Interviewer: The target is the DUF6378 domain-containing protein from Gammaproteobacteria.

Target sequence: MIEQVLNQRATTHGNFTSNAHTSQLLKDIVSHGDNFADLSLVQREALHMILHKIARITNGNCDEKDHWIDIIGYTQLALDSIA

Starting binder, a nanobody numbered straight along the chain shown: EVQLQESGGGLVQAGGSLRLSCAASGSISGRLRVGWYRQAPGKQREVVAVIIRGVFLYYVDSVKGRFTISRDNAKNTVYLQMNSLKPEDTAVYYCNVKSASGSEEEEWGKGTLVTVSS

Every structure and outcome discussed here is computed, and no binding has been measured. The first design carries L32Y + Y58A. How does it compare with the starting binder, our first parent?

Designer: Predicted affinity decreases sharply. In the parent, the binder's Leu32, in CDR1, packs against the target's Asp70, Gly73 and Tyr74. Its Tyr58, at the end of CDR2, hydrogen-bonds to the target's Lys65 and packs on Lys65 and Ile69. With both changed, the model finds no placement it can trust, so there are no new contacts to read. Alanine is too small to replace a tyrosine's contacts, which may contribute, but this pair cannot say which change does the harm. The parent stays.

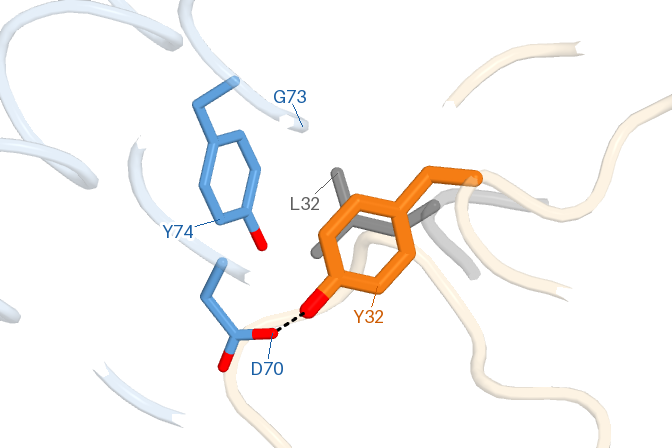
L32Y in close-up, with the old side chain gray, the new one orange and the target's Asp70, Gly73 and Tyr74 blue. Throughout, dashed lines are the polar contacts of just the one model drawn; the text counts only contacts that most of the models share.

Interviewer: Next is G102P, in CDR3. What does proline do there?

Designer: Predicted affinity increases. The parent's Gly102 only grazes the target's Glu45 and Met49, whereas Pro102 packs against Glu45. Nearby, the binder's Arg33 now packs on the target's Asp66, and the backbone of its Ala100 hydrogen-bonds to the target's Tyr74. A likely reason is that proline offers a surface that glycine lacks, and it is also more rigid. G102P is carried forward into the new parent.

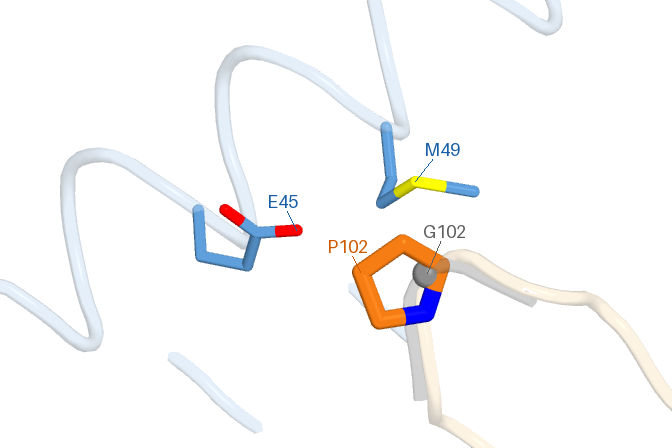
G102P beside the target's Glu45 and Met49.

Interviewer: On that parent, L32V is tried alone. Is valine close enough to leucine?

Designer: Not by this prediction: affinity drops sharply. Leu32 packs on the target's Asp70, Gly73 and Tyr74, and with Val32 the model again settles on no reliable pose. Valine is just as greasy but shorter, so it may fill the space less well. The parent keeps Leu32.

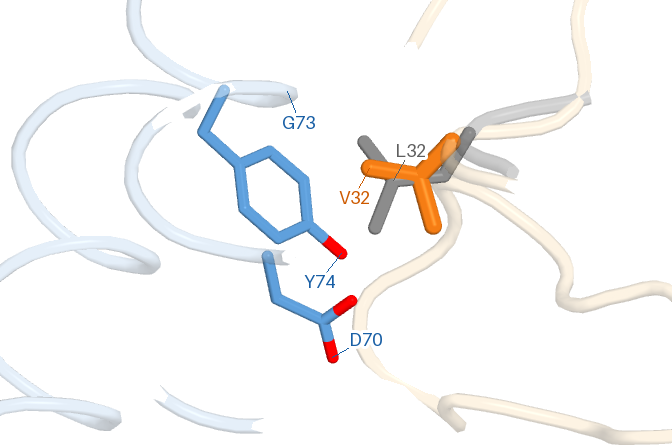
L32V, with the target's Asp70, Gly73 and Tyr74.

Interviewer: The next design pairs R53V in CDR2 with S101G in CDR3. What happens?

Designer: Predicted affinity increases, and both changes enter the parent. Val53 packs on the same target residues as Arg53 did: Gly73, Gln76 and Leu77. Ser101 barely reaches the target's Tyr74, while Gly101 hydrogen-bonds to it through its backbone. The binder's Glu104 also gains a hydrogen bond and packing with Tyr74. Some contacts disappear, including packing by the binder's Val55 on Gln76. Valine may suit the greasy side of Leu77 better than a charged arginine, but the two changes came together, so neither can take the credit.

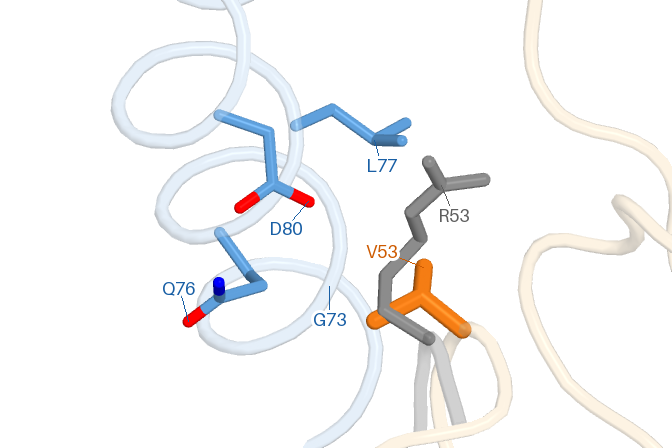
R53V near the target's Gly73, Gln76, Leu77 and Asp80.

Interviewer: Then G54K, one position along in CDR2. Does a positive charge help?

Designer: Predicted affinity decreases. Gly54 has no steady contact with the target, and Lys54 does form a salt bridge with the target's Asp80. Meanwhile, the binder's Val50 loses its packing on the target's Ile69. That loss may outweigh the new charge pair, though the contacts don't settle it. The parent keeps Gly54.

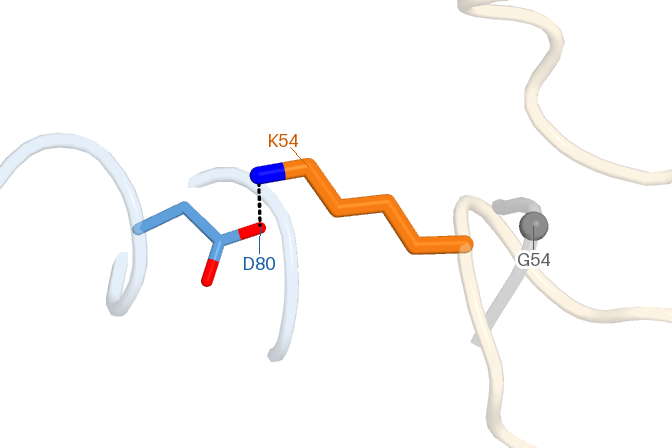
G54K reaching toward the target's Asp80.

Interviewer: What about I52T, also in CDR2?

Designer: A sharp decrease in predicted affinity. Ile52 packs on the target's Ile69 and Ile72; Thr52 only brushes those two and Gly73. The binder's Phe56 also stops packing on the target's Gln76. Threonine is smaller and more polar than isoleucine, which probably suits this greasy patch poorly. Ile52 stays in the parent.

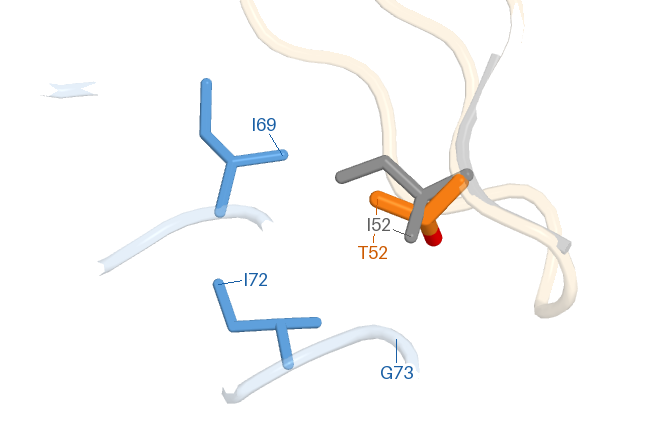
I52T against the target's Ile69, Ile72 and Gly73.

Interviewer: The next design joins V53I + F56Q, both in CDR2. How does it do?

Designer: Its predicted affinity decreases. Ile53 keeps all of Val53's packing, on the target's Gly73, Gln76 and Leu77. At position 56, phenylalanine packs on the target's Ile72 and Gln76, while glutamine makes a hydrogen bond to Gln76 and loses the packing. Swapping a greasy ring for a polar chain is a plausible cause, but the pair doesn't separate the two effects. The parent is unchanged.

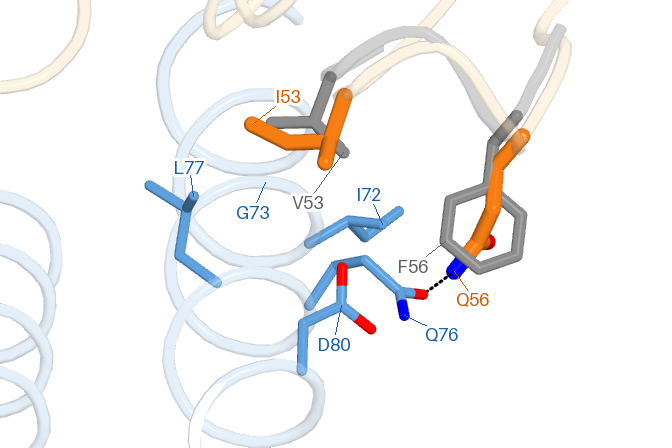
V53I and F56Q, with the target's Ile72, Gly73, Gln76, Leu77 and Asp80.

Interviewer: E105P puts a second proline in CDR3. Any effect?

Designer: Predicted affinity stays about the same. Neither Glu105 nor Pro105 has a steady contact with the target. The one difference listed is that the neighboring Glu106 of the binder no longer sits near the target's Asp66, a like charge. With so little contact at stake, a flat result is unsurprising. The change isn't carried forward.

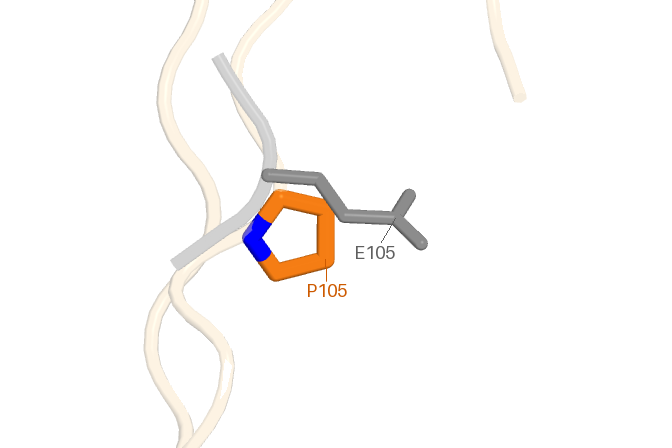
E105P, with no target residue close enough to be drawn.

Interviewer: G101D tests the glycine in CDR3. What does aspartate do?

Designer: It lowers predicted affinity. Gly101's backbone hydrogen bond to the target's Tyr74 is lost, and Asp101 has no steady contact of its own. The backbone of the binder's Ala100 picks up a bond to Tyr74 instead, but Ala100 no longer packs there, and Pro102 shifts its packing from the target's Glu45 to Met49. Perhaps any side chain at 101 disturbs how the loop sits. Gly101 remains.

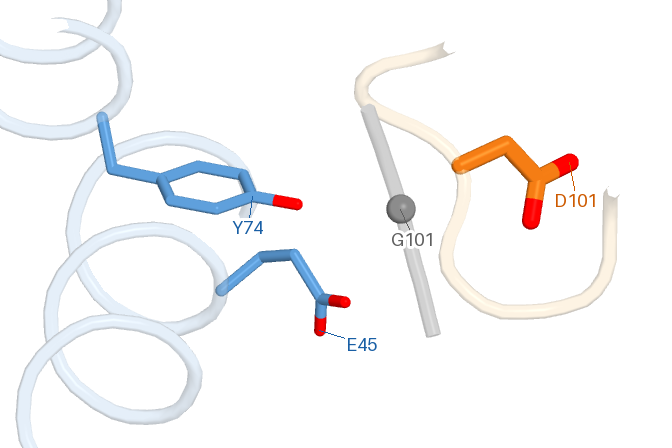
G101D, with the target's Glu45 and Tyr74.

Interviewer: Now R33Y + E104R, which removes one charge in CDR1 and reverses another in CDR3.

Designer: Predicted affinity falls sharply, and the model finds no dependable pose. In the parent, Arg33 forms salt bridges with the target's Asp66 and Asp70. Glu104 pairs with the target's Lys53, hydrogen-bonds to Tyr74, and packs on Met49 and Tyr74. Losing both sets of opposite charges is the likely problem, though this design can't apportion the blame. The parent keeps both residues.

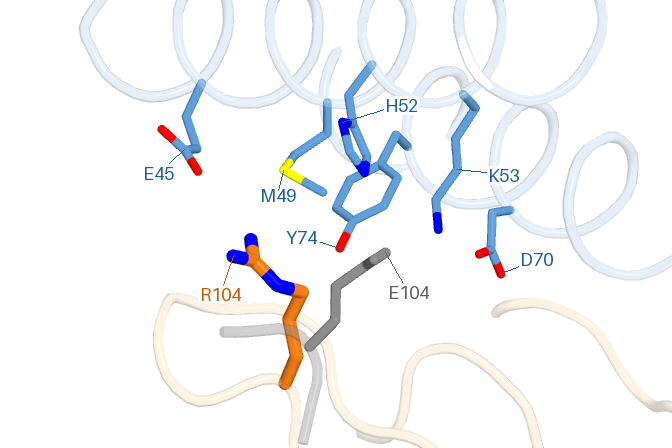
E104R, with the target's Glu45, Met49, His52, Lys53, Asp70 and Tyr74.

Interviewer: E104M changes position 104 alone. Can a greasy side chain serve?

Designer: The prediction says no, with a sharp decrease in affinity. Met104 packs on the target's Met49 and His52, but Glu104's salt bridge with Lys53 and hydrogen bond to Tyr74 are gone. Methionine has no charge to offer that lysine, which fits the result. Around it, Gly101 loses its backbone bond to Tyr74 and Pro102 its packing on Glu45. Glu104 stays.

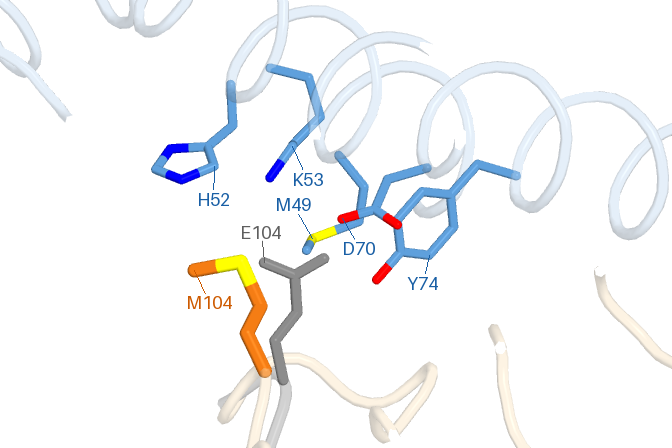
E104M among the target's Met49, His52, Lys53, Asp70 and Tyr74.

Interviewer: The following design carries L32D + Y58F. What does the model show?

Designer: Predicted affinity decreases sharply, and the whole pose shifts. Asp32 barely meets the target's Tyr74, where Leu32 packed on Asp70, Gly73 and Tyr74. Phe58 still packs on the target's Ile69 but loses the hydrogen bond to Lys65. A charged aspartate is a poor stand-in for leucine's greasy packing, yet the share due to each change is unknown. Neither is kept.

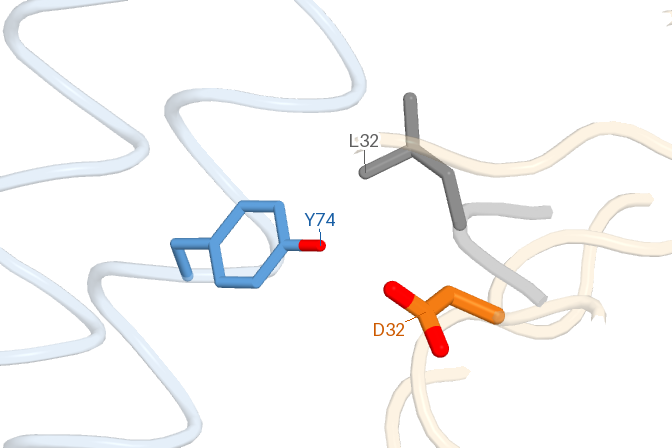
L32D near the target's Tyr74, with the old binder laid onto the new pose.

Interviewer: R31M sits next door in CDR1. Does it matter?

Designer: Hardly at all: predicted affinity is roughly level. Arg31 has no steady contact with the target, and Met31 has none either. Pro102 loses its packing on the target's Glu45, apparently at little cost here. The parent stays as it is.

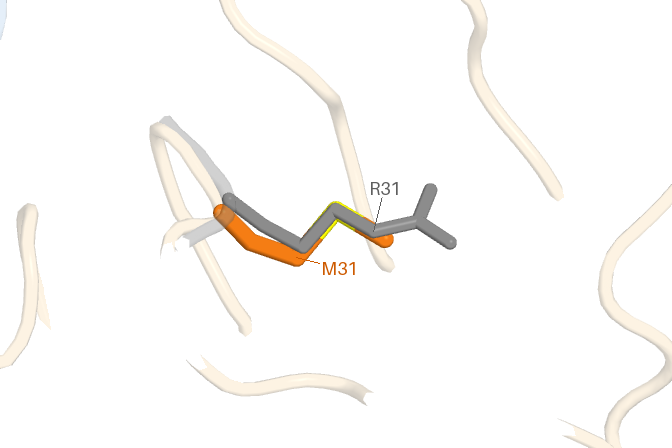
R31M, with no target residue near enough to be drawn.

Interviewer: Next, A100I + P102Q, both in CDR3.

Designer: Predicted affinity decreases. Ala100 packs on the target's Tyr74, while Ile100 packs on Leu77 instead. Gln102 looks busier than proline, adding a hydrogen bond to Glu45 and packing on Met49. However, the binder's Glu104 gives up its contacts with Tyr74 for a hydrogen bond to His52 and a salt bridge with Arg56. The bulkier Ile100 may help push the loop aside, but the two changes aren't separated. The parent holds.

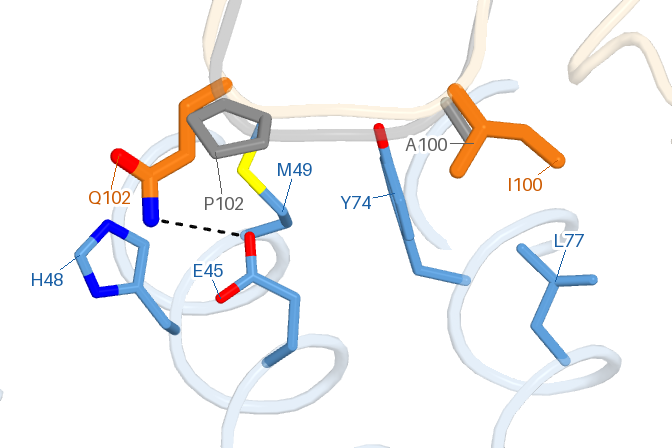
A100I and P102Q, with the target's Glu45, His48, Met49, Tyr74 and Leu77.

Interviewer: R33Y now appears without a partner. How does it fare?

Designer: Its predicted affinity decreases sharply. Arg33's salt bridges with the target's Asp66 and Asp70 vanish, and Tyr33 packs on Ile69 instead. A neutral ring can't replace a positive charge facing two negative ones, which is the likeliest reason. This single change is damaging by itself in the model, so Arg33 stays.

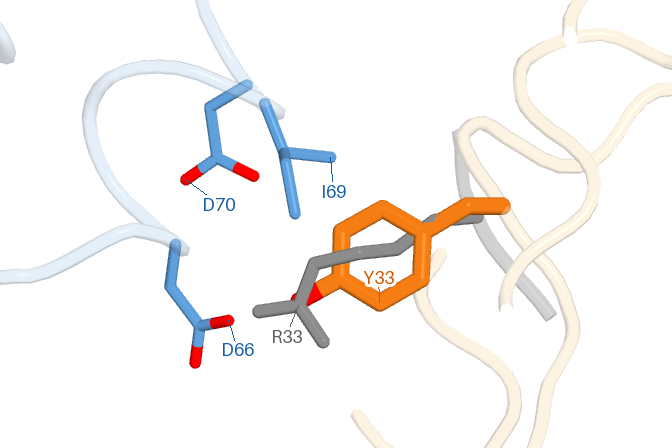
R33Y, with the target's Asp66, Ile69 and Asp70.

Interviewer: G101I + P102Y fills out the CDR3 tip. What comes of it?

Designer: A sharp decrease in predicted affinity. Ile101 makes no steady contact, and Gly101's backbone bond to the target's Tyr74 is lost. Tyr102 barely meets Glu45, where Pro102 packs, and Ala100 comes off Tyr74. The added bulk probably fits badly in this loop, though the pair leaves the individual effects open. The parent keeps glycine and proline.

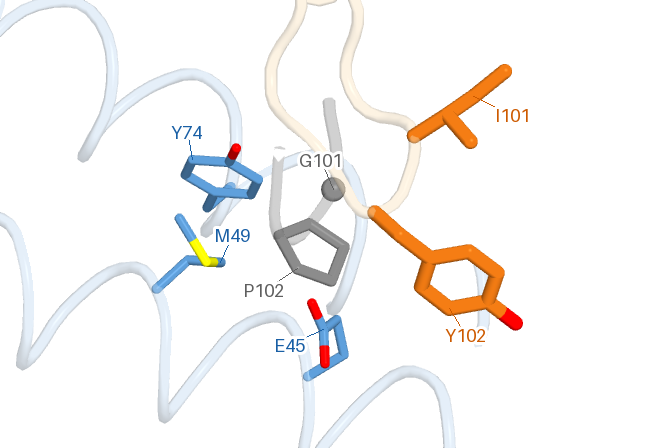
G101I and P102Y, with the target's Glu45, Met49 and Tyr74.

Interviewer: And A100I + G101N?

Designer: Predicted affinity again drops sharply. Ile100 packs on the target's Leu77 and bonds to Tyr74 through its backbone, but Asn101 has no steady contact and the Gly101 backbone bond is gone. The binder's Lys98 also loses its salt bridge with the target's Asp70. Losing that charge pair may be costly, but blame can't be divided between the changes. Neither is adopted.

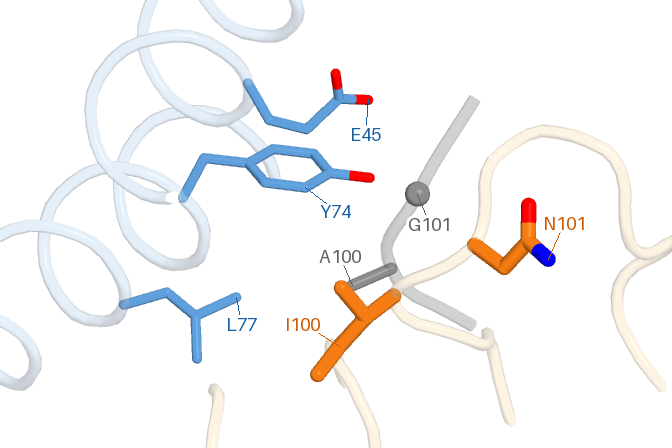
A100I and G101N, with the target's Glu45, Tyr74 and Leu77.

Interviewer: E104T returns to position 104 with a small polar residue. What is the result?

Designer: Predicted affinity decreases sharply. Thr104 only skims the target's Met49, losing Glu104's salt bridge with Lys53 and its contacts with Tyr74. Threonine is shorter and uncharged, so it can't do the same job. Pro102 also stops packing on Glu45. Glu104 stays in the parent.

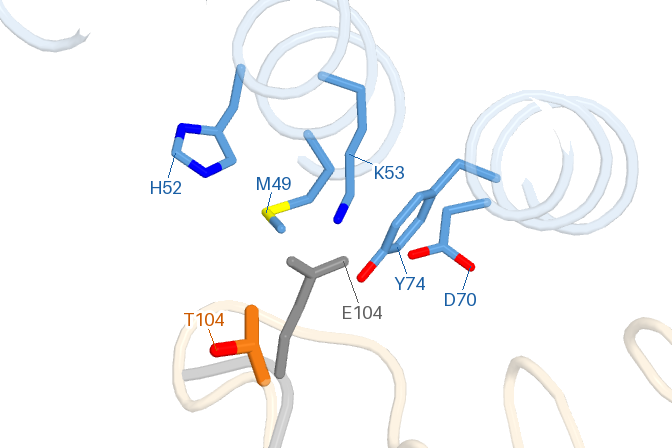
E104T, with the target's Met49, His52, Lys53, Asp70 and Tyr74.

Interviewer: I52H goes back to CDR2. Can histidine work there?

Designer: The model predicts a sharp decrease in affinity. His52 packs on the target's Ile69, Ile72 and Gly73, and even adds a hydrogen bond to the backbone of Ile69. But Val53 loses its packing on Gly73 and Gln76, and Arg33 its packing on Asp66. A more polar ring in a greasy patch may cost more than that bond returns. Ile52 stays.

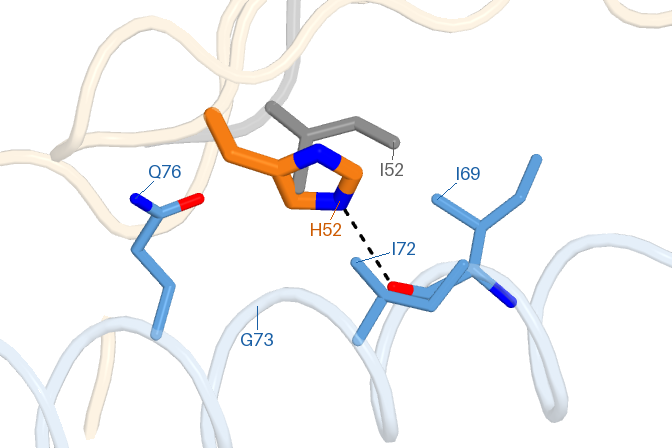
I52H, with the target's Ile69, Ile72, Gly73 and Gln76.

Interviewer: Which design ends up best?

Designer: The parent carrying G102P + R53V + S101G. Its predicted affinity is far higher than the starting binder's, and the model is moderately confident of its interface.

Final sequence: EVQLQESGGGLVQAGGSLRLSCAASGSISGRLRVGWYRQAPGKQREVVAVIIVGVFLYYVDSVKGRFTISRDNAKNTVYLQMNSLKPEDTAVYYCNVKSAGPSEEEEWGKGTLVTVSS

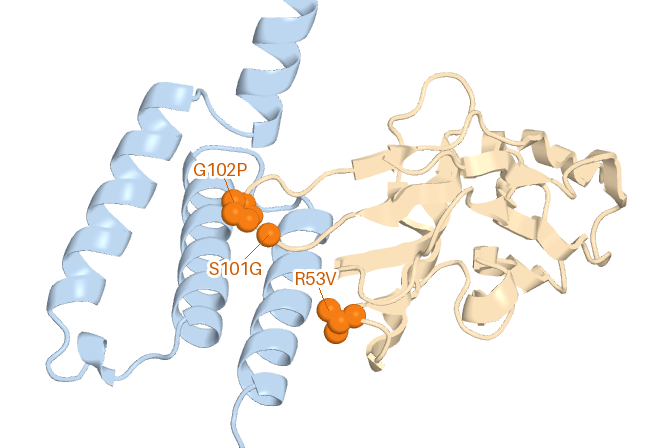
The whole final complex, target pale blue and binder pale orange, with the side chains that differ from the start as orange spheres.

Interviewer: So what does this target want from a binder?

Designer: The predictions favor greasy side chains over the target's Ile69 and Ile72, matched charges around them, and a compact CDR3 tip.

Ile52 is the clearest greasy position, since both threonine and histidine are predicted to weaken binding sharply. Leu32 looks just as demanding: even valine fails alone, and the tyrosine and aspartate designs fail too, though each had a partner change. At 53, valine sits in the best design and isoleucine keeps its contacts, but neither was tested alone. Phe56 and Tyr58 are worth keeping, with less certainty, because their changes always came in pairs.

For charge, the model favors a positive Arg33 facing the target's Asp66 and Asp70, and a negative Glu104 facing Lys53. Tyrosine at 33, and methionine or threonine at 104, each cost a lot on their own. Lys98, which pairs with Asp70, was never changed itself.

In CDR3, glycine at 101 is favored: aspartate alone lowers predicted affinity, and the designs with isoleucine or asparagine do too. Proline at 102 beats glycine, while glutamine and tyrosine appear only in weaker paired designs. Both designs with isoleucine at 100 also do worse, so small Ala100 seems the safer choice.

What to avoid, then, is polar replacement of Ile52, loss of the charges at 33 and 104, and bulk at 101. A new contact isn't enough by itself either: Lys54 gains a salt bridge, and predicted affinity still decreases. Positions 31 and 105, which don't touch the target, look tolerant of the one change tried at each.